# Side-chain replacements in a nanobody against an Aureispira Dabb protein

The target was a Dabb family protein from an unclassified Aureispira, possibly a single domain of it.

Target sequence: MGCKLEKMLRHIVLFKIFDPEHNIPKAMAFFYTLPEIEEVQHFSLQQDQDSILLYTEFESKAALKIYLEHDIHTEVKRNTERLIEEKKIFDF

Starting nanobody (VHH): EVQLVESGGGLVQTGDSLRLSCAASGSISEFNSVAWFRQAPGKQRELVARVYVIDTFYYADFAKVRFTISRDTAKQTVYLQMSSLRPEDTAVYYCAVSKGERAYWGQGTQVTVSS

Predicted starting complex, target first:
């Protein structure tokens, strides 16, 4: 079923957060800066009691690579990595 | 919807100080973060300084000592105080804000530092 037309690449990350009552608001504040990255075509955050779902879309794998290496993404990672107990990444 | 208008750029000499302003059309207390970026000719846009709603600050290495970001919630204005300016600080400076799941950008103000 492979279509090679310009479909969006979905990059979805589920984060489980340590001490979620105190740390989810902190992590969310950092994650909300990610749409500043030009390559992000769609951005959504959802949360429940102990987890954050980060939904992003990109035009290509090259665009995703630029996002992952972007200074904004690096700053977000640096400020959130100690808050994250576990993460799972789904690209499709 | 947020509109941002930068001002305060101009031509200055090496060693001078300059304060950039960014007027916002809404309440800046509601922003997730406010930031300054810059883009020099032929270079990628780069983050200069940011303050998050949780009062965490970020400064790029080139800005740590010489630049200060601040907010005036009464005037709905974000500032970038720049000191000890150098020719390599020449760039268009952009104000950016994060509100909800969206980012908003100003059109930029030119800063030119002559040697």
């Amino acid at each position: 079923m492979g279509c090679k037309l310009e479909k969006m690449l979905r990059h979805i990350v589920l984060f489980k957060i340590f001490d979620p009552e105190h740390n989810i608001p902190k992590a969310m504040a950092f994650f909300y800066t990610l749409p500043e990255i030009e390559e992000v075509q769609h951005f959504s955050l959802q949360q429940d009691q102990d987890s954050i779902l980060l939904y992003t879309e990109f035009e290509s794998k090259a665009a995703l690579k630029i996002y992952l290496e972007h200074d904004i993404h690096t700053e977000v990672k640096r400020n959130t990595e100690r808050l994250i107990e576990e993460k799972k990444i789904f690209d499709f | 919807e947020v509109q941002l208008v930068e001002s305060g750029g101009g031509l200055v000499q090496t060693g001078d100080s300059l304060r950039l302003s960014c007027a916002a059309s809404g309440s800046i207390s509601e922003f997730n973060s406010v930031a300054w970026f810059r883009q020099a000719p032929g270079k990628q846009r780069e983050l200069v300084a940011r303050v998050y709603v949780i009062d965490t600050f970020y400064y790029a290495d080139f800005a740590k000592v010489r630049f200060t970001i601040s907010r005036d919630t009464a005037k709905q204005t974000v500032y970038l105080q720049m000191s000890s300016l150098r020719p390599e600080d020449t760039a268009v400076y952009y104000c950016a804000v994060s509100k909800g799941e969206r980012a908003y950008w100003g059109q930029g103000t030119q800063v030119t530092v002559s040697s």

Numbering runs sequentially along each chain, without an antibody scheme. All structures and outcomes here were computed, and remain plausible but untested predictions.

The site was largely helical, comprising target Pro25, Lys26, Ala29, Phe30, Tyr32, Thr33, Pro35 and Glu36 along with Ile72, Glu75 and Asn79. Target Phe43, Ser44, Leu45 and Gln46 supplied an adjoining strand. Each design was made from, and compared with, the best so far, called the baseline.

## 1. p.Asn32Tyr

With p.Asn32Tyr introduced in CDR1, predicted affinity rose. Binder Asn32 had packed against target Tyr32. The new tyrosine kept that contact and also reached target Ala29, while binder Ser98 gained a hydrogen bond to target Glu36. The aromatic ring probably covered this helical surface better than a small amide. This design became the baseline.

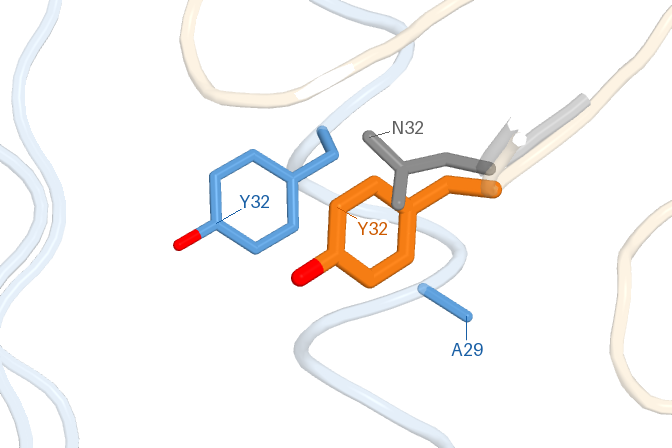
Close-up of p.Asn32Tyr with target Ala29 and Tyr32, showing the old side chain in gray, the new one in orange and target residues in blue. Throughout, dashed lines are the polar contacts of just the one model drawn; the text goes by what most predictions agree on, which may be fewer bonds.

## 2. p.Ile28Leu/p.Asp55Gly/p.Lys99Tyr

Summary for p.Ile28Leu/p.Asp55Gly/p.Lys99Tyr: a predicted improvement. These positions, in CDR1, CDR2 and CDR3 respectively, had no stable contact with the target before or after, so contacts did not explain the gain. All three replacements were carried forward.

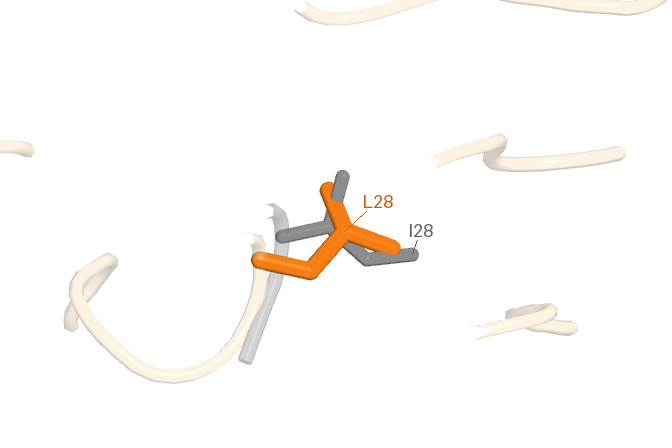
Close-up of p.Ile28Leu, with no target residue near enough to draw.

## 3. p.Tyr32Ala/p.Arg50Lys/p.Ala103Ser

The effect of p.Tyr32Ala/p.Arg50Lys/p.Ala103Ser was to reduce predicted binding sharply. No reliable arrangement of the complex emerged. In the baseline, binder Tyr32 had covered target Ala29 and Tyr32, CDR2 Arg50 had packed on target Thr33 and formed a salt bridge with Glu36, and CDR3 Ala103 had rested against the same glutamate. Lysine retains arginine's charge but lacks its broad hydrogen-bonding group; its share of the loss could not be separated.

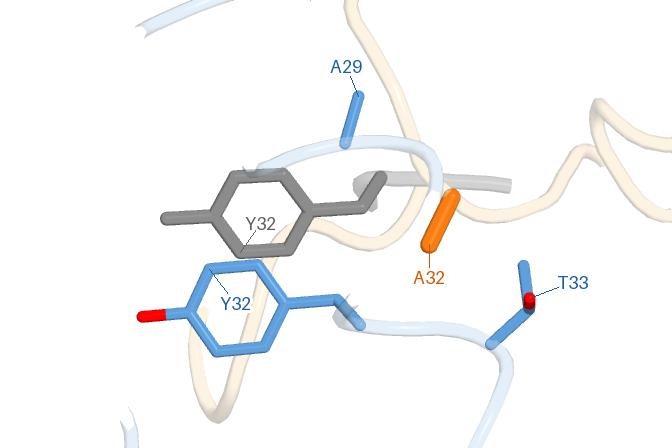
Close-up of p.Tyr32Ala with target Ala29, Tyr32 and Thr33.

## 4. p.Tyr52Val/p.Ile54Thr/p.Arg102Leu

Once p.Tyr52Val/p.Ile54Thr/p.Arg102Leu was in place, binding was expected to fall far below the baseline. In CDR2, Tyr52 had packed on target Phe30 and Thr33, whereas valine met Ala29 and Phe30. Binder Ile54 had lain against target Lys26 and Phe30, but threonine only grazed that patch. In CDR3, position 102 lost its faint contact with target Pro35. Thinner nonpolar coverage around target Phe30 was a plausible cause.

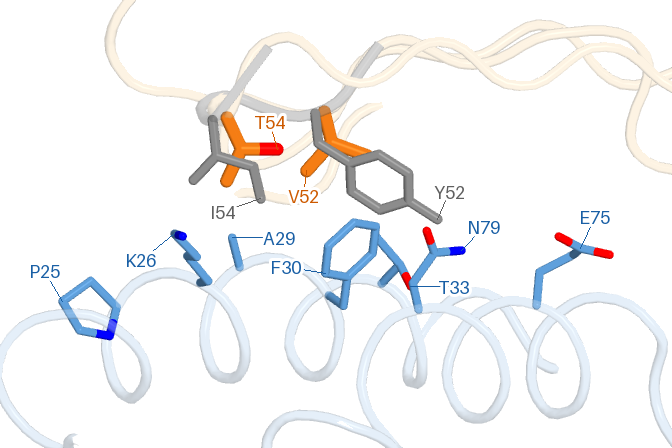
Close-up of p.Tyr52Val/p.Ile54Thr with target residues including Lys26, Ala29, Phe30 and Thr33.

## 5. p.Arg50His/p.Tyr52Phe/p.Ser98Phe

With p.Arg50His/p.Tyr52Phe/p.Ser98Phe introduced, predicted affinity dropped steeply. The binder could not be placed with confidence. Histidine, shorter and mostly neutral, was an unlikely substitute in the salt bridge to target Glu36, and binder position 52 lost its hydroxyl. In CDR3, a bulky ring displaced Ser98, which had hydrogen-bonded to target Glu36 and the backbone of target Tyr32. Any of these could have contributed.

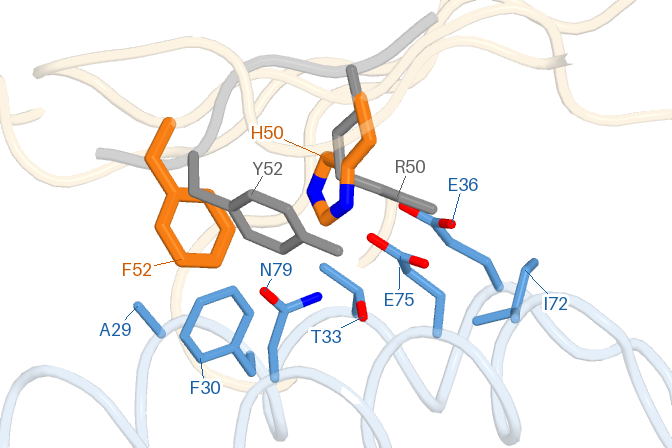
Close-up of p.Arg50His/p.Tyr52Phe, overlaid on the earlier pose, with target residues including Phe30, Thr33 and Glu36.

## 6. p.Ser98Ala

Summary for p.Ser98Ala: a roughly neutral change in predicted binding. Removing the hydroxyl cost the binder its hydrogen bonds to target Glu36 and the target Tyr32 backbone, and alanine packed on target Thr33 instead. The bonds were apparently dispensable, or the new packing offset them. The baseline kept serine.

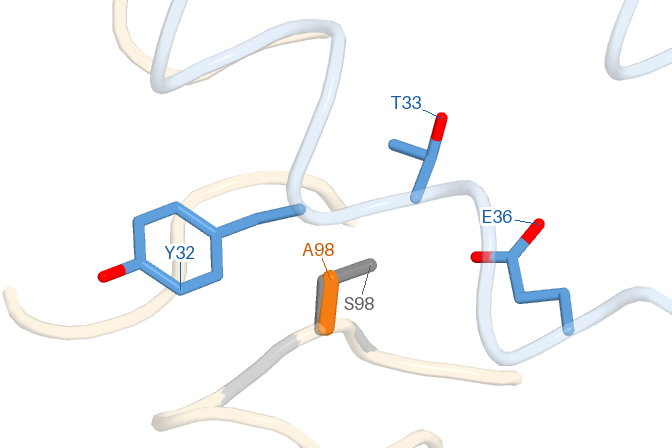
Close-up of p.Ser98Ala with target Tyr32, Thr33 and Glu36.

## 7. p.Val53Asn/p.Thr56Glu/p.Ser98Asn

The effect of p.Val53Asn/p.Thr56Glu/p.Ser98Asn was to improve predicted binding. Binder Asn98 preserved serine's hydrogen bonds and added packing on target Tyr32 and Thr33. In CDR2, Asn53 brushed target Ala29 as valine had, and Glu56 only skimmed target Phe30, where threonine had packed.

Elsewhere, framework Leu47 gained contact with target Ile72, and binder Ile54 picked up target Ala29 as binder Tyr32 let it go. An amide that both bonded and packed may have helped, though this design did not isolate it. All three replacements entered the baseline.

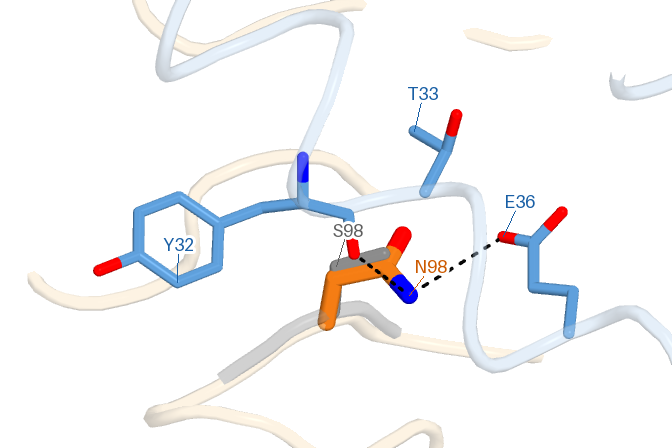
Close-up of p.Ser98Asn with target Tyr32, Thr33 and Glu36.

## 8. p.Tyr32Ala/p.Ser33Asn/p.Ile54Pro

Once p.Tyr32Ala/p.Ser33Asn/p.Ile54Pro was applied, binding was expected to decrease greatly. The complex had no dependable geometry. The binder gave up its ring against target Tyr32 and its isoleucine against target Lys26, Ala29 and Phe30, while CDR1 Ser33, which had lightly touched target Thr33 and Glu36, grew larger. Proline may also have distorted CDR2.

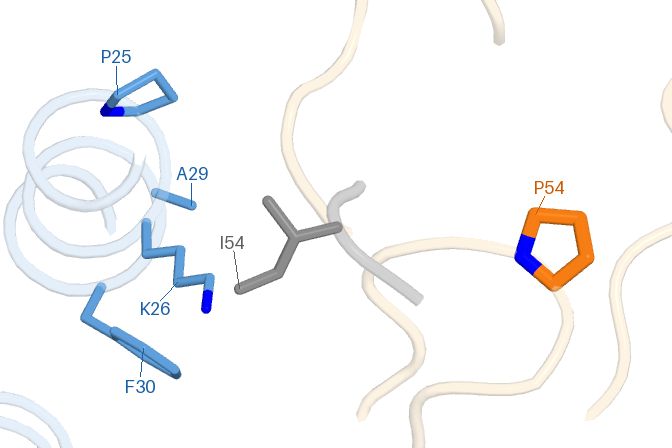
Close-up of p.Ile54Pro, overlaid on the earlier pose, with target Pro25, Lys26, Ala29 and Phe30.

## 9. p.Ser33Arg/p.Arg50Gly/p.Gly100Arg

With p.Ser33Arg/p.Arg50Gly/p.Gly100Arg introduced, predicted affinity fell heavily. No convincing binding mode remained. Glycine removed the side chain that had paired with target Glu36. Arginines at binder position 33, near that glutamate, and CDR3 position 100, which had grazed target Tyr32, did not compensate. This suggested that added positive charge alone was insufficient.

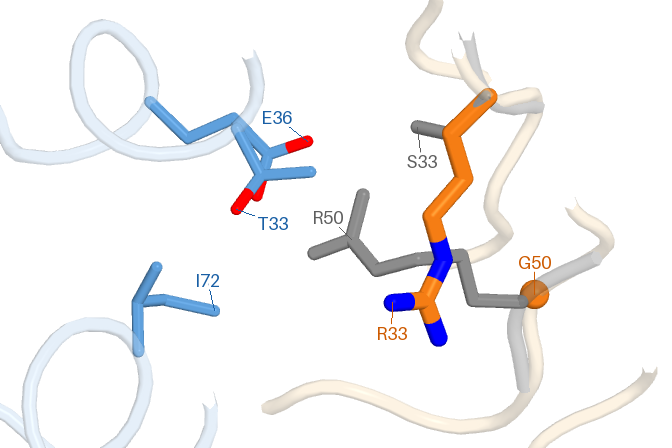
Close-up of p.Ser33Arg/p.Arg50Gly, overlaid on the earlier pose, with target Thr33, Glu36 and Ile72.

## 10. p.Ile54Met/p.Asn98Asp/p.Arg102Ser

Summary for p.Ile54Met/p.Asn98Asp/p.Arg102Ser: a major predicted setback. The binder's placement became uncertain. Aspartate put a negative charge where Asn98 had hydrogen-bonded to target Glu36, probably inviting repulsion. The flexible methionine replacing branched Ile54 beside target Phe30, or the loss of Arg102 near target Pro35, could also have mattered.

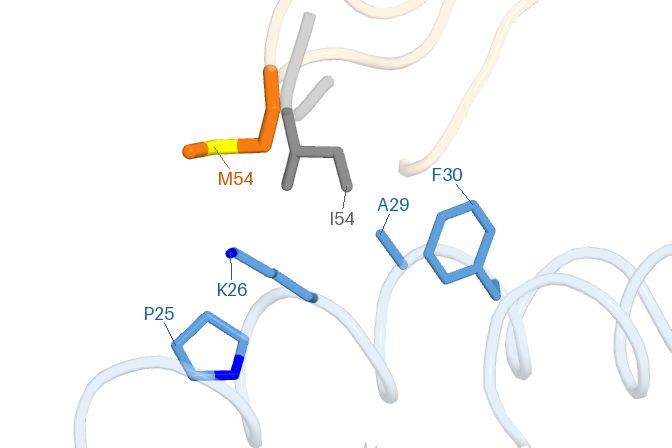
Close-up of p.Ile54Met, overlaid on the earlier pose, with target Pro25, Lys26, Ala29 and Phe30.

## 11. p.Tyr32Trp/p.Arg50Leu/p.Tyr52Trp

The effect of p.Tyr32Trp/p.Arg50Leu/p.Tyr52Trp was to weaken predicted binding severely. The nanobody adopted a different pose. Binder Leu50 packed on target Phe90 and Phe92, Trp52 met target Leu14, Lys88 and Phe90, and Trp32 found no lasting partner. These hydrophobic contacts apparently made a poor exchange for the salt bridge and the packing around target Phe30, Tyr32 and Thr33.

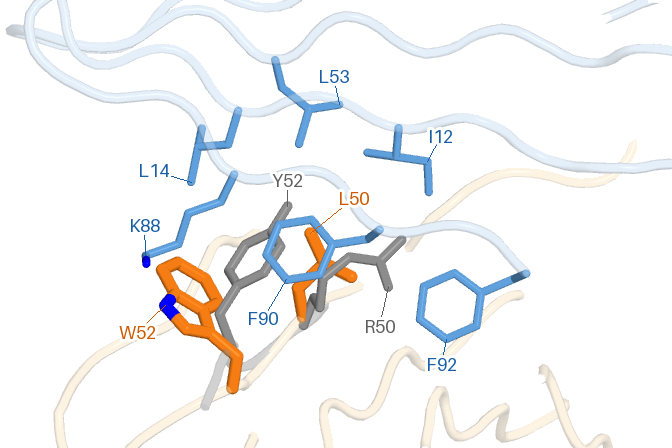
Close-up of p.Arg50Leu/p.Tyr52Trp, with the old binder overlaid on the new pose, showing target residues including Leu14, Lys88, Phe90 and Phe92.

## 12. p.Asn98Thr

Once p.Asn98Thr was made, binding was expected to decrease relative to the baseline. Threonine packed on target Tyr32 and Glu36 but kept neither asparagine's hydrogen bonds nor its contact with target Thr33. Binder Leu47 also left target Ile72. Since alanine had matched serine without those bonds, asparagine's advantage probably lay in bonding and packing together.

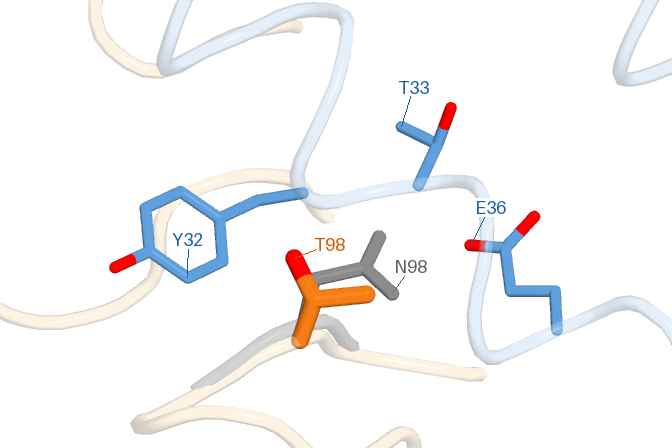
Close-up of p.Asn98Thr with target Tyr32, Thr33 and Glu36.

## 13. p.Arg50Ser

With p.Arg50Ser as the only replacement, predicted affinity plunged. No trustworthy pose was obtained. Serine lacked the charge to pair with target Glu36 and had far less reach toward Thr33. Binder Arg50 therefore appeared to be an anchor, consistent with every earlier design that had replaced it.

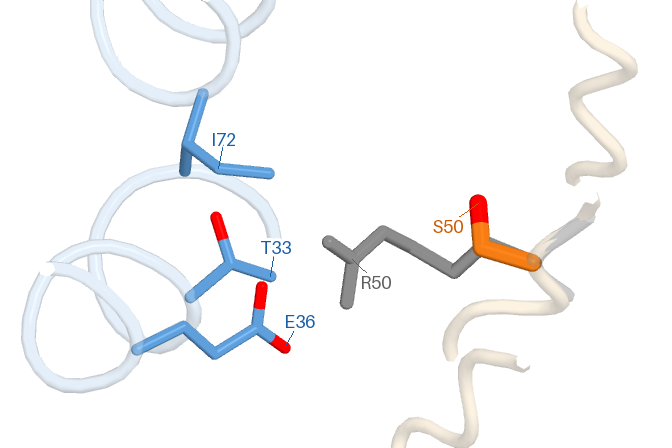
Close-up of p.Arg50Ser, overlaid on the earlier pose, with target Thr33, Glu36 and Ile72.

## 14. p.Tyr52Thr

Summary for p.Tyr52Thr: a large predicted setback. Where the binder's tyrosine had spanned target Phe30 and Thr33, threonine held no steady contact. Binder Asn98 gained packing on target Glu36, but Leu47 lost target Ile72. A short side chain probably could not fill the ring's space, in keeping with the earlier valine design.

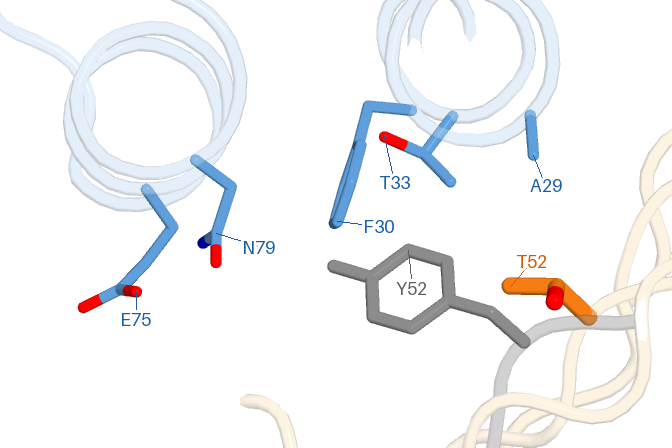
Close-up of p.Tyr52Thr with target Ala29, Phe30, Thr33, Glu75 and Asn79.

## 15. p.Ser33His

The effect of p.Ser33His was to reduce predicted binding substantially. Yet histidine made firmer contacts than serine, packing on target Tyr32 and Thr33 and hydrogen-bonding to the target Tyr32 backbone. Binder Ala103 also reached target Pro35. However, binder Asn98 lost its packing on target Thr33, and Leu47 lost target Ile72. The ring may have crowded a surface that Asn98 already served.

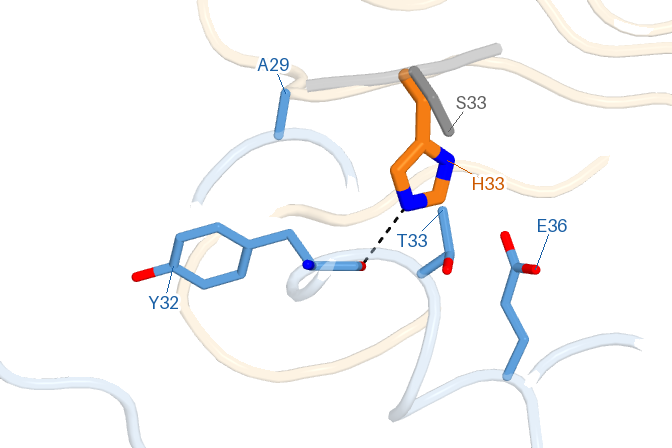
Close-up of p.Ser33His with target Ala29, Tyr32, Thr33 and Glu36.

## 16. p.Ser33Glu/p.Asn98Asp/p.Arg102Trp

Once p.Ser33Glu/p.Asn98Asp/p.Arg102Trp was introduced, binding was expected to decline drastically. No well-defined complex formed. Binder positions 33 and 98 had both bordered target Glu36, so carboxylates there probably repelled it. Tryptophan also removed a positive charge and added bulk near target Pro35. The individual effects were unresolved.

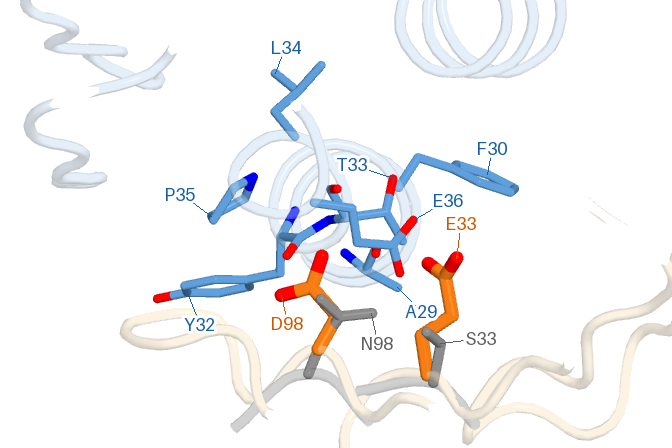
Close-up of p.Ser33Glu/p.Asn98Asp, overlaid on the earlier pose, with target residues including Tyr32, Thr33, Pro35 and Glu36.

## 17. p.Asn53Leu

With p.Asn53Leu introduced, predicted affinity fell. Binder Asn53 had only brushed target Ala29, and leucine made no persistent contact. Binder Leu47 again parted from target Ile72. These small changes did not clearly explain the decline, although an altered CDR2 shape was possible.

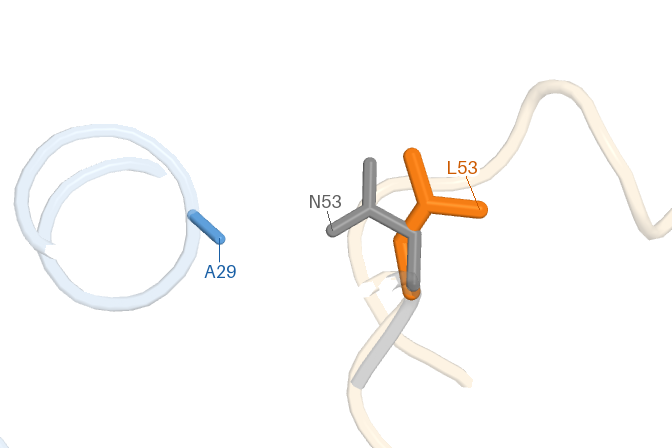
Close-up of p.Asn53Leu with target Ala29.

## The final design and the target's preferences

Design 7 was the best overall, with a confidently modelled interface and much stronger predicted binding than the starting nanobody. It carried p.Ile28Leu/p.Asn32Tyr/p.Val53Asn/p.Asp55Gly/p.Thr56Glu/p.Ser98Asn/p.Lys99Tyr.

Final sequence: EVQLVESGGGLVQTGDSLRLSCAASGSLSEFYSVAWFRQAPGKQRELVARVYNIGEFYYADFAKVRFTISRDTAKQTVYLQMSSLRPEDTAVYYCAVNYGERAYWGQGTQVTVSS

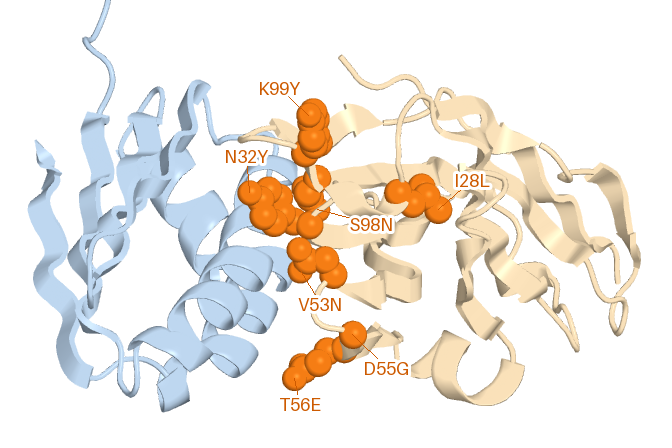
The final complex, with the target in pale blue, the binder in pale orange and side chains that differ from the start as orange spheres.

The predictions favored arginine at binder position 50 to pair with target Glu36 and tyrosine at 52 to cover target Phe30 and Thr33, each supported by a single replacement. They also favored tyrosine at binder position 32 against target Tyr32, a small residue such as serine at 33, and a neutral amide at 98 that could both pack and hydrogen-bond. Asparagine was preferred to leucine at 53. Nonpolar Ile54 seemed suited to target Lys26, Ala29 and Phe30, though it was only replaced in combinations.

Binder Phe37, Ala103 and Trp105 packed around target Glu36, Phe37 and Leu47 met target Ile72, Tyr58 met target Glu75, and Glu101 hydrogen-bonded to the target strand at Ser44 and Leu45. None of these was tested individually.

The predictions argued against losing binder Arg50, shrinking Tyr52 or adding bulk at position 33 and, less directly, against placing acidic side chains beside target Glu36. They favored new contacts that left these anchors and the neighboring packing largely intact.